Target: Cupin domain-containing protein from Desulfobacteraceae.

Target sequence: MKATHYTDISGTKMNNDMVKRVTGRVLIGKDDGAPNFCMRRFDVEAGGHAPRHTHDWEHEIYVVEGKGEVLLGDQWHDISQGTAVYVPPNVDHQIKNSSDGHLAFLCLVPSKAPEM

Starting nanobody, numbered sequentially along the chain: QVQLQESGGGLVQPGGSLRLSCAASGGTSSIKAMSWVRQAPGEGREWVSSIIFSSGKIFYADSVKGRFTIARDNVKNTLYLLMDSLKSDDTAVYYCAKSSTEDPFIAIDHWGQGTQVTVSS

This is the structural model for those sequences.
Amino acid sequence: MKATHYTDISGTKMNNDMVKRVTGRVLIGKDDGAPNFCMRRFDVEAGGHAPRHTHDWEHEIYVVEGKGEVLLGDQWHDISQGTAVYVPPNVDHQIKNSSDGHLAFLCLVPSKAPEM
Amino acid sequence: QVQLQESGGGLVQPGGSLRLSCAASGGTSSIKAMSWVRQAPGEGREWVSSIIFSSGKIFYADSVKGRFTIARDNVKNTLYLLMDSLKSDDTAVYYCAKSSTEDPFIAIDHWGQGTQVTVSS
């Protein structure tokens, strides 16, 4: 059982050739006894981006704060606070923060997917 | 079940060098990538370096590129981090981590206990 503010969960900061200015947190996952899906929070500083991925599981994404863009297949779409994004399996995708502010989003994946 | 045991930490002067080791045992065939992640006192974790086993592809954080070298001994199932030109900012607990996928940046599913590196001025 868990009711925890996200700031009390340790994040992992990533900054390299493929991932810029991203902090990731597993909010709820296997360590909490969650059997079906994992909820992650990603914080992307201005000008940052998540890695570009393709994989055999889906994402359900909800933008908590800020604005940016999501790549779905070969097209970029604007996203902002309140935007829901569904990424089907095997669809090429990436989130980037092309704004001058902070971007934060939740990302849910099936339990079979890597949690962070 | 995989077990990861870090060693090689210690106290070192600025400009010095250390070699960290991470011995992997138990179910090691499931490992697709390994990483080093560090946590400084009072701070969040910072990813440092990763290697993908199938391709040998290696990645470094911008903060350590050119100073740190990740290496792997397949025979011993041991991951190394060679740290040169150490700075006080490198003071942290260093964790070895593994992934069951070839995405080492976000896809960590097991952690070791950590080894302390202290760079004192």
């Amino acid at each position: 059982m868990k009711a925890t503010h996200y700031t009390d969960i340790s994040g992992t900061k990533m900054n390299n050739d493929m991932v810029k200015r991203v902090t990731g947190r597993v909010l709820i996952g296997k360590d909490d006894g969650a059997p079906n899906f994992c909820m992650r929070r990603f914080d992307v500083e201005a000008g940052g981006h998540a890695p570009r991925h393709t994989h055999d599981w889906e994402h359900e994404i909800y933008v908590v704060e800020g604005k940016g863009e999501v790549l779905l297949g070969d097209q970029w779409h604007d996203i902002s606070q309140g935007t829901a994004v569904y990424v089907p399996p095997n669809v090429d995708h990436q989130i980037k923060n092309s704004s001058d502010g902070h971007l934060a989003f939740l990302c849910l994946v099936p339990s079979k997917a890597p949690e962070m | 079940q995989v077990q990861l045991q870090e060693s090689g930490g210690g106290l070192v002067q600025p400009g010095g060098s250390l070699r960290l080791s991470c011995a992997a045992s138990g179910g090691t065939s499931s490992i697709k990538a390994m990483s080093w992640v560090r946590q400084a006192p009072g701070e969040g974790r910072e990813w440092v370096s990763s290697i993908i086993f199938s391709s040998g592809k290696i990645f470094y954080a911008d903060s350590v590129k050119g100073r740190f070298t990740i290496a792997r001994d397949n025979v011993k199932n041991t991951l190394y981090l060679l740290m040169d030109s150490l700075k006080s900012d490198d003071t942290a607990v260093y964790y070895c981590a593994k992934s069951s996928t070839e995405d080492p940046f976000i896809a960590i599913d097991h952690w070791g206990q950590g080894t302390q590196v202290t760079v004192s001025s």

All structures and binding effects here are predictions from computer-built interfaces, not measurements.

## Mutant 1: F105->Y

Problem: F105, in the binder's CDR3 loop, rests against target N16, M18 and V19. Does F105->Y cost any predicted binding relative to the starting design, our first template?

Solution: No cost; predicted binding holds. Tyrosine keeps target V19 and trades N16 and M18 for M14. The shared aromatic ring probably makes this an even exchange, and the template keeps F105.

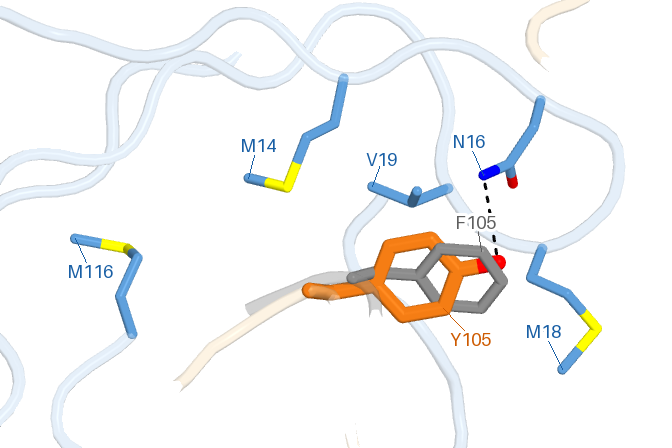
F105->Y, with the old side chain in gray, the new one in orange, and target M14, N16, M18, V19 and M116 in blue. The close-ups each come from a single predicted structure, whose polar contacts are dashed; the discussion ignores those that don't recur across predictions.

## Mutant 2: F59->W

Problem: Binder F59, in CDR2, touches target M18. After F59->W, is the binder expected to attach better than before?

Solution: No, it is expected to attach about as before. Tryptophan still meets M18, while binder I108 loses its backbone hydrogen bond to target M116. The larger ring finds no new partner, which may be why it adds nothing. F59 stays.

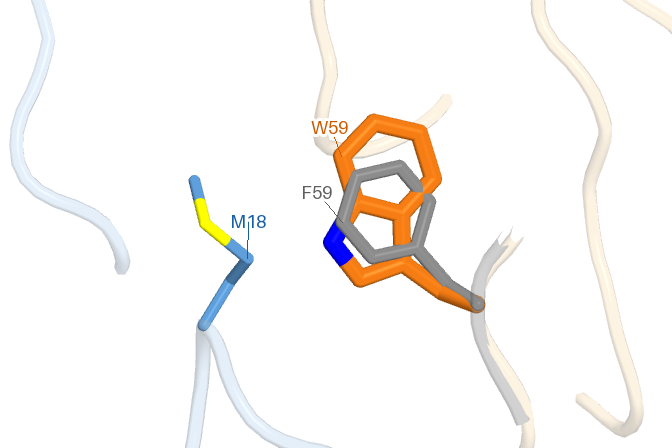
F59->W beside target M18.

## Mutant 3: I106->F

Problem: Binder I106, in CDR3, lies against target M14, F42, P51 and M116, and shares a backbone hydrogen bond with M116. With I106->F, does the modelled binder become less sticky?

Solution: No, it is predicted to become stickier. Phenylalanine preserves those contacts and also reaches target V19 and V22, while binder F105 picks up target M14. The larger, flat side chain probably fills this hydrophobic pocket more completely. This mutant becomes the template.

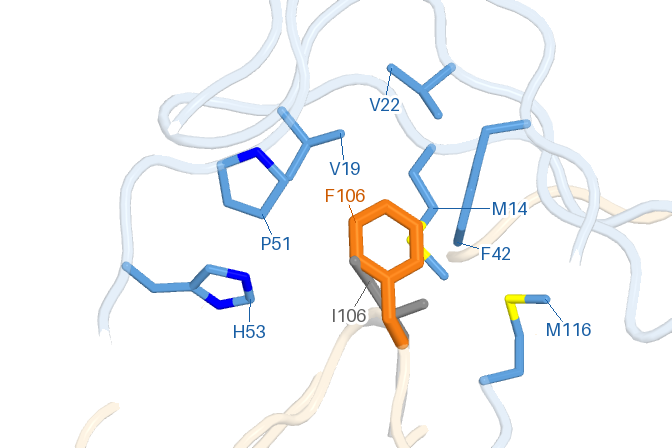
I106->F among target M14, V19, V22, F42, P51, H53 and M116.

## Mutant 4: F53->W

Problem: Binder F53, in CDR2, makes no lasting contact with the target. Should we expect the F53->W mutant to bind worse than the template?

Solution: No, its predicted binding is about the same. Tryptophan does not settle against the target either, so the position seems to lie outside the interface. The replacement is not carried forward.

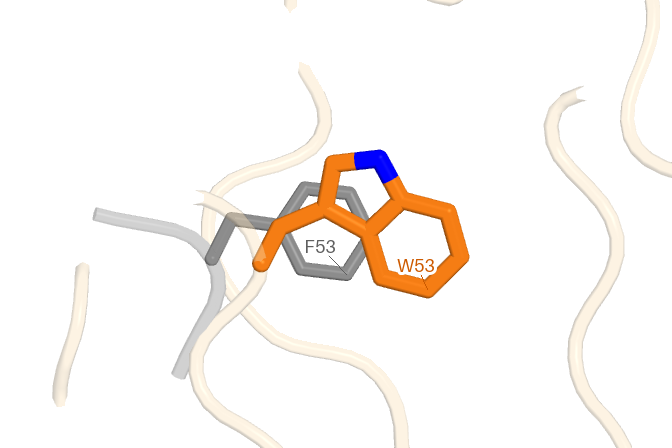
F53->W, with no target residue near enough to draw.

## Mutant 5: F105->V

Problem: In the template, binder F105 now touches target M14, N16, M18 and V19. Does F105->V favour or disfavour predicted binding?

Solution: It disfavours binding in the model. Valine retains only target M14 and M18. Nearby, binder W47 loses target M14, and binder F106 loses target V19. A short, branched side chain apparently cannot cover the surface that the ring spans. F105 stays.

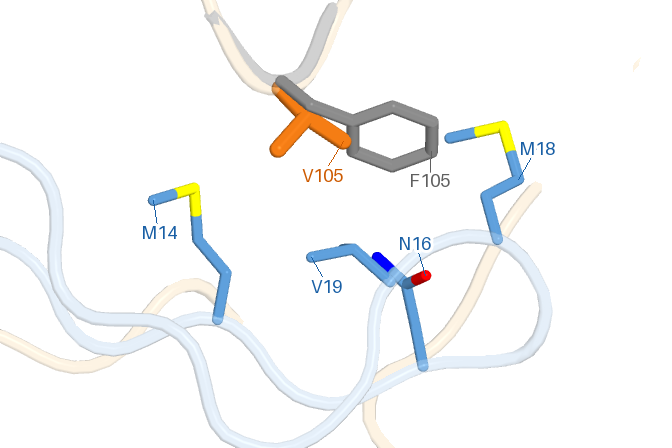
F105->V beside target M14, N16, M18 and V19.

## Mutant 6: F106->V

Problem: Binder F106 nestles among target M14, V19, V22, F42, P51 and M116. How is the F106->V mutant predicted to bind compared with the template?

Solution: It is predicted to bind more weakly. Valine only grazes target M14, and the backbone hydrogen bond to M116 disappears. Being hydrophobic seems insufficient when the side chain is too short to span the pocket. F106 stays.

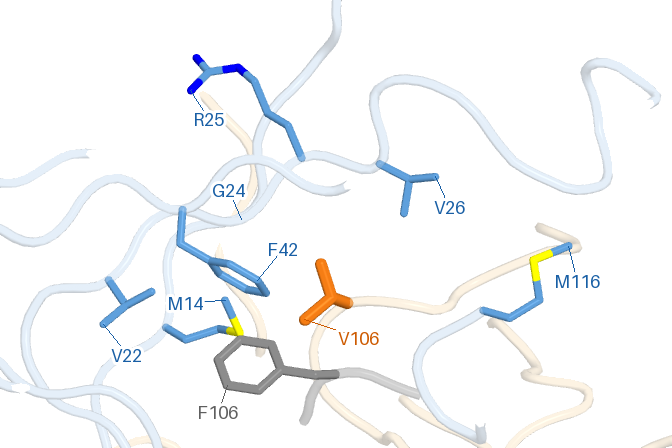
F106->V with nearby target residues including M14, V22, F42 and M116.

## Mutant 7: F106->M

Problem: Binder F106 occupies the target's hydrophobic pocket and bonds to the backbone of target M116. Does F106->M cost anything in predicted binding?

Solution: Yes, predicted binding drops. Methionine reaches target M14, F42 and P51 but gives up V19, V22 and M116, including the backbone bond. Binder F105 also loses target M14. A flexible chain probably fills the space less well than a rigid ring, and the template is unchanged.

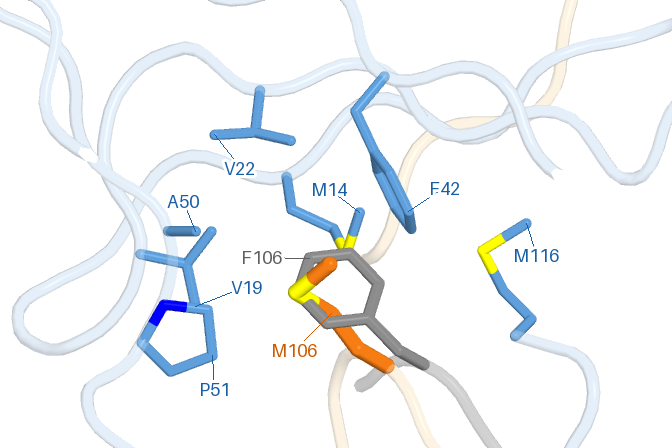
F106->M among target residues including M14, V19, V22, F42, P51 and M116.

## Mutant 8: A107->G

Problem: Binder A107, in CDR3, touches target P114 and shares a backbone hydrogen bond with target M116. After A107->G, does the modelled binder attach better?

Solution: No, it is predicted to attach much as before. Glycine loses the P114 contact but keeps the hydrogen bond, which needs no side chain. The alanine methyl group therefore seems to contribute little. A107 stays.

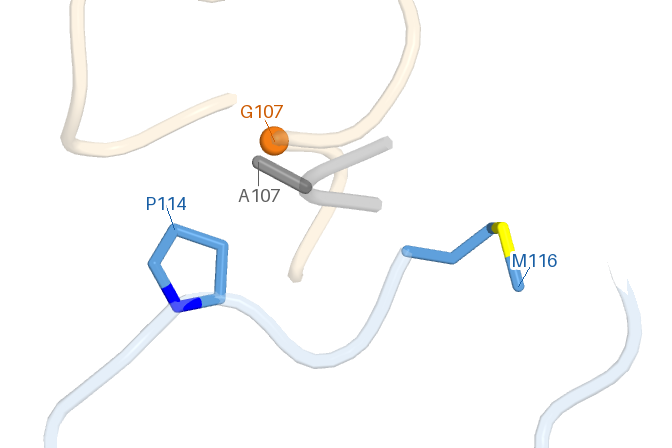
A107->G beside target P114 and M116.

## Mutant 9: F106->R

Problem: The ring of binder F106 is surrounded by nonpolar target residues, including M14, V22 and F42. With F106->R, is the binder expected to become less sticky?

Solution: Yes, it is predicted to be far less sticky. Arginine hydrogen-bonds to target H53 and the M116 backbone, and still leans on M116, but loses the rest of the pocket. It also sits close to target R40, while binder W47 loses target M14. Lost hydrophobic contact and repulsion between positive charges probably outweigh the new bonds. F106 stays.

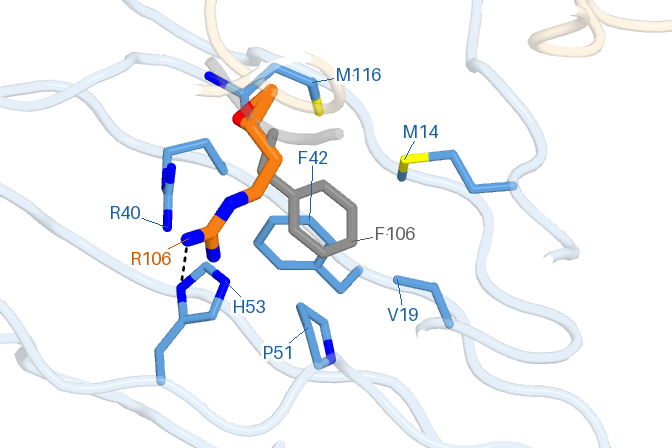
F106->R among target M14, V19, R40, F42, P51, H53 and M116.

## Mutant 10: F105->I

Problem: Binder F105 covers target M14, N16, M18 and V19. Should the F105->I mutant bind worse than the template in the model?

Solution: Yes, its predicted binding is worse. Isoleucine keeps target M14, M18 and V19 but misses N16, and binder F106 gains target H53. So small a change in contacts does not fully explain the result; a flat ring may simply fit better than a branched chain. F105 stays.

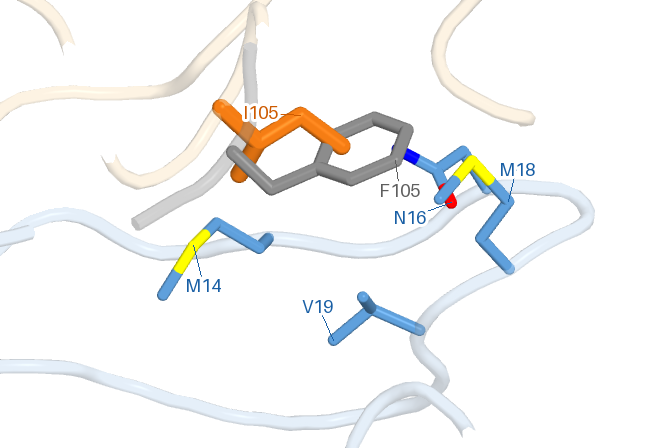
F105->I beside target M14, N16, M18 and V19.

## Mutant 11: A107->F

Problem: Binder A107 meets target P114 and bonds through its backbone to target M116. Does A107->F favour or disfavour predicted binding?

Solution: It is predicted to do neither. Phenylalanine rests on P114, but the backbone bond is lost. The ring may compensate for that bond, although it finds no additional partner. With glycine also tolerated, size seems to matter little here. A107 stays.

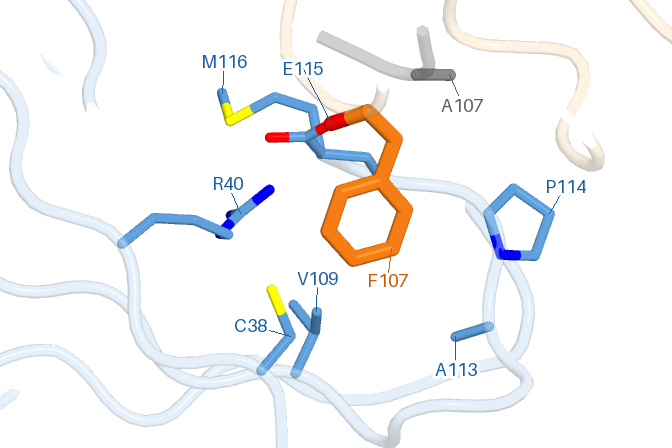
A107->F with nearby target residues including R40, P114, E115 and M116.

## Mutant 12: I108->T

Problem: Binder I108, in CDR3, engages the target only through a backbone hydrogen bond with M116. How does the modelled I108->T mutant bind compared with the template?

Solution: It is predicted to bind about as the template does. Threonine just brushes target M116, without the backbone bond. That bond also vanishes harmlessly with F59->W, suggesting that it contributes little by itself. The replacement is not kept.

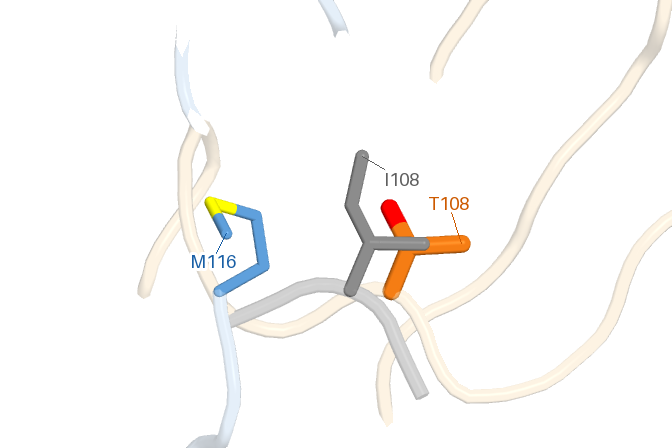
I108->T beside target M116.

## Mutant 13: F59->L

Problem: Binder F59 leans on target M18. Does F59->L cost us any predicted binding?

Solution: No, computed binding holds. Leucine maintains the M18 contact, although binder F106 loses target V19. Phenylalanine, tryptophan and leucine perform alike, so this site appears to accept hydrophobic side chains of varied shape. The template keeps F59.

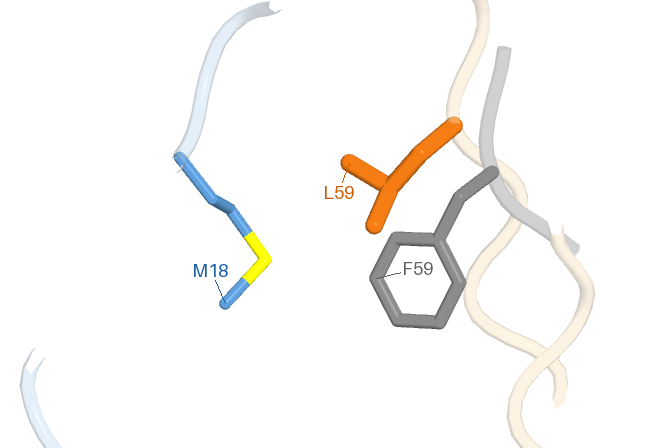
F59->L beside target M18.

## Mutant 14: I58->T

Problem: Binder I58, in CDR2, has no consistent partner on the target. After I58->T, is the binder expected to attach better?

Solution: No, predicted attachment is about the same. Threonine likewise makes no lasting contact, so its smaller size and added hydroxyl probably have little bearing on the interface. I58 stays.

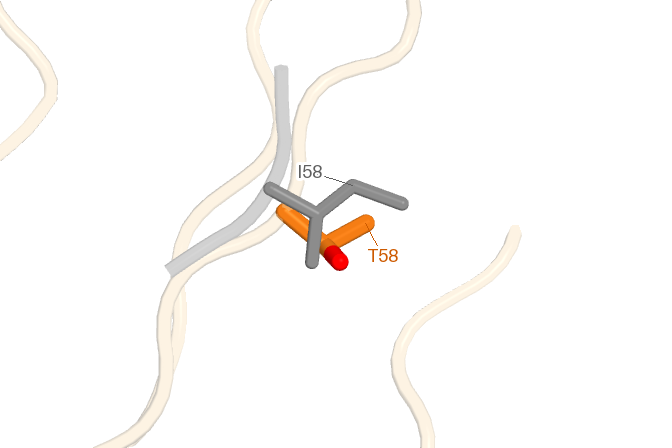
I58->T, with no target residue close enough to show.

## Mutant 15: F106->P

Problem: Binder F106 contacts the target pocket with its ring and target M116 with its backbone. With F106->P, does the modelled binder become less sticky?

Solution: Yes, it is predicted to be less sticky. Proline touches only target M14 and M116, the backbone bond is gone, and binder W47 loses target M14. Proline is compact, restricts the backbone and lacks an amide hydrogen, any of which could contribute. F106 stays.

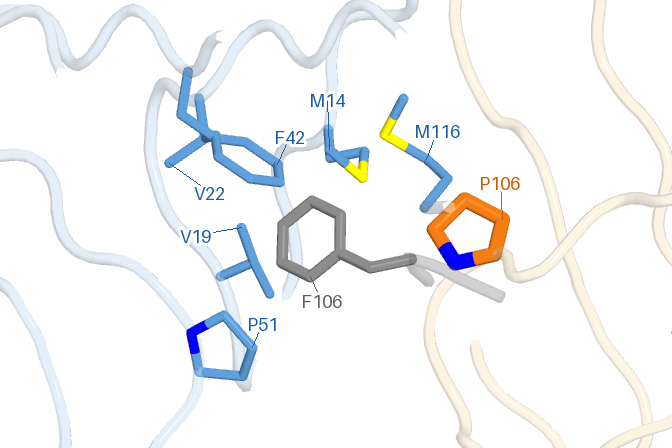
F106->P among target M14, V19, V22, F42, P51 and M116.

## Mutant 16: F105->S

Problem: Binder F105 lies across target M14, N16, M18 and V19. Should we expect the F105->S mutant to bind worse than the template?

Solution: Yes, it is predicted to bind worse. Serine makes only glancing contact with target M14, M18, V19, P51, H53 and M116. A small polar group probably leaves this largely hydrophobic patch poorly covered. F105 stays.

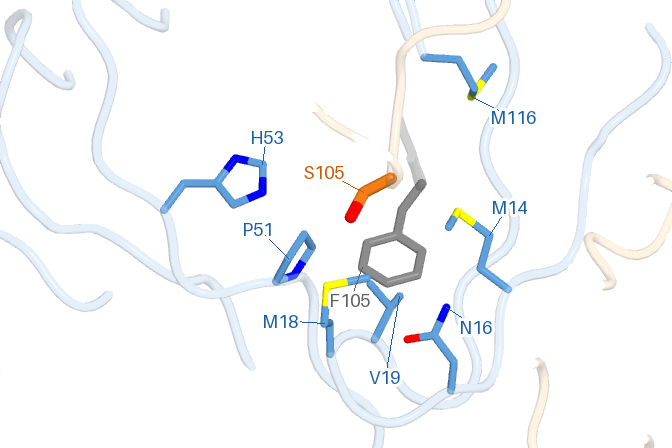
F105->S among target M14, N16, M18, V19, P51, H53 and M116.

## Mutant 17: I108->N

Problem: Binder I108 offers target M116 only a backbone hydrogen bond. Does I108->N favour or disfavour predicted binding?

Solution: It strongly favours predicted binding. Asparagine keeps that bond, adds another to the backbone of target M116 and settles against the residue. Elsewhere, binder T101 gains target W57, binder F105 trades target N16 for P51, and binder F106 trades target V19 for T12. The side-chain amide probably secures the end of the target chain with a reach and geometry that isoleucine and threonine lack. This mutant becomes the template.

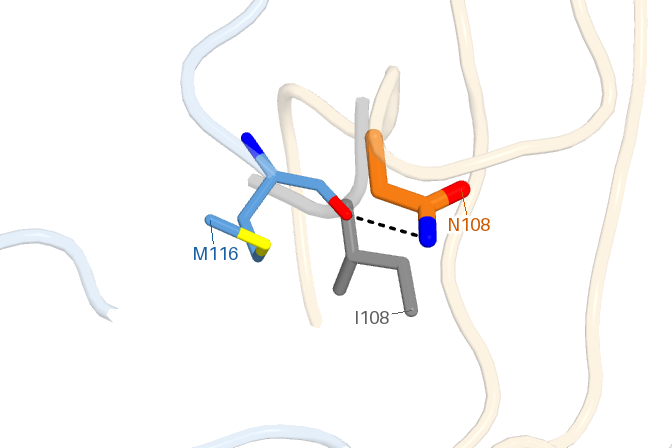
I108->N beside target M116.

## What the target wants

The best design carries I106->F/I108->N and is predicted to bind far better than the starting nanobody, with a confidently modelled interface.

Final sequence: QVQLQESGGGLVQPGGSLRLSCAASGGTSSIKAMSWVRQAPGEGREWVSSIIFSSGKIFYADSVKGRFTIARDNVKNTLYLLMDSLKSDDTAVYYCAKSSTEDPFFANDHWGQGTQVTVSS

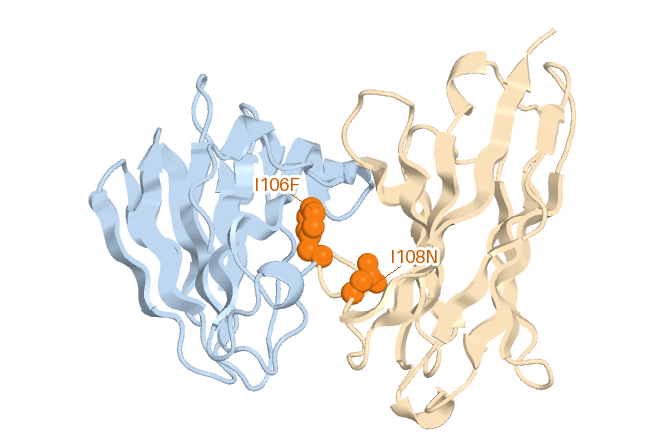
The final complex, with the target in pale blue, the binder in pale orange and the side chains from I106->F/I108->N as orange spheres.

The predictions favour a CDR3 that combines aromatic bulk with well-placed hydrogen bonds. At binder position 106, phenylalanine best suits the pocket around target M14, V22, F42 and M116. Position 105 prefers a ring, either phenylalanine or tyrosine, near target M14 and V19. At position 108, asparagine bonds to the backbone of target M116; threonine brings no gain, so polarity alone seems insufficient.

The framework supplies further contacts, whose importance these mutants do not test. Binder R45, W47 and D62 form backbone hydrogen bonds along target G11, K13 and N15. Salt bridges join binder D62 to target K20 and binder K65 to target D17. Binder positions 59 and 107 touch the target but tolerate the replacements tried, while 53 and 58 show neither lasting contact nor benefit.

To preserve predicted binding, avoid small or branched aliphatic side chains at binder position 105, and avoid exchanging the ring at 106 for isoleucine, valine, methionine or proline. Above all, avoid arginine at 106, which sacrifices hydrophobic contact and places a positive charge beside target R40.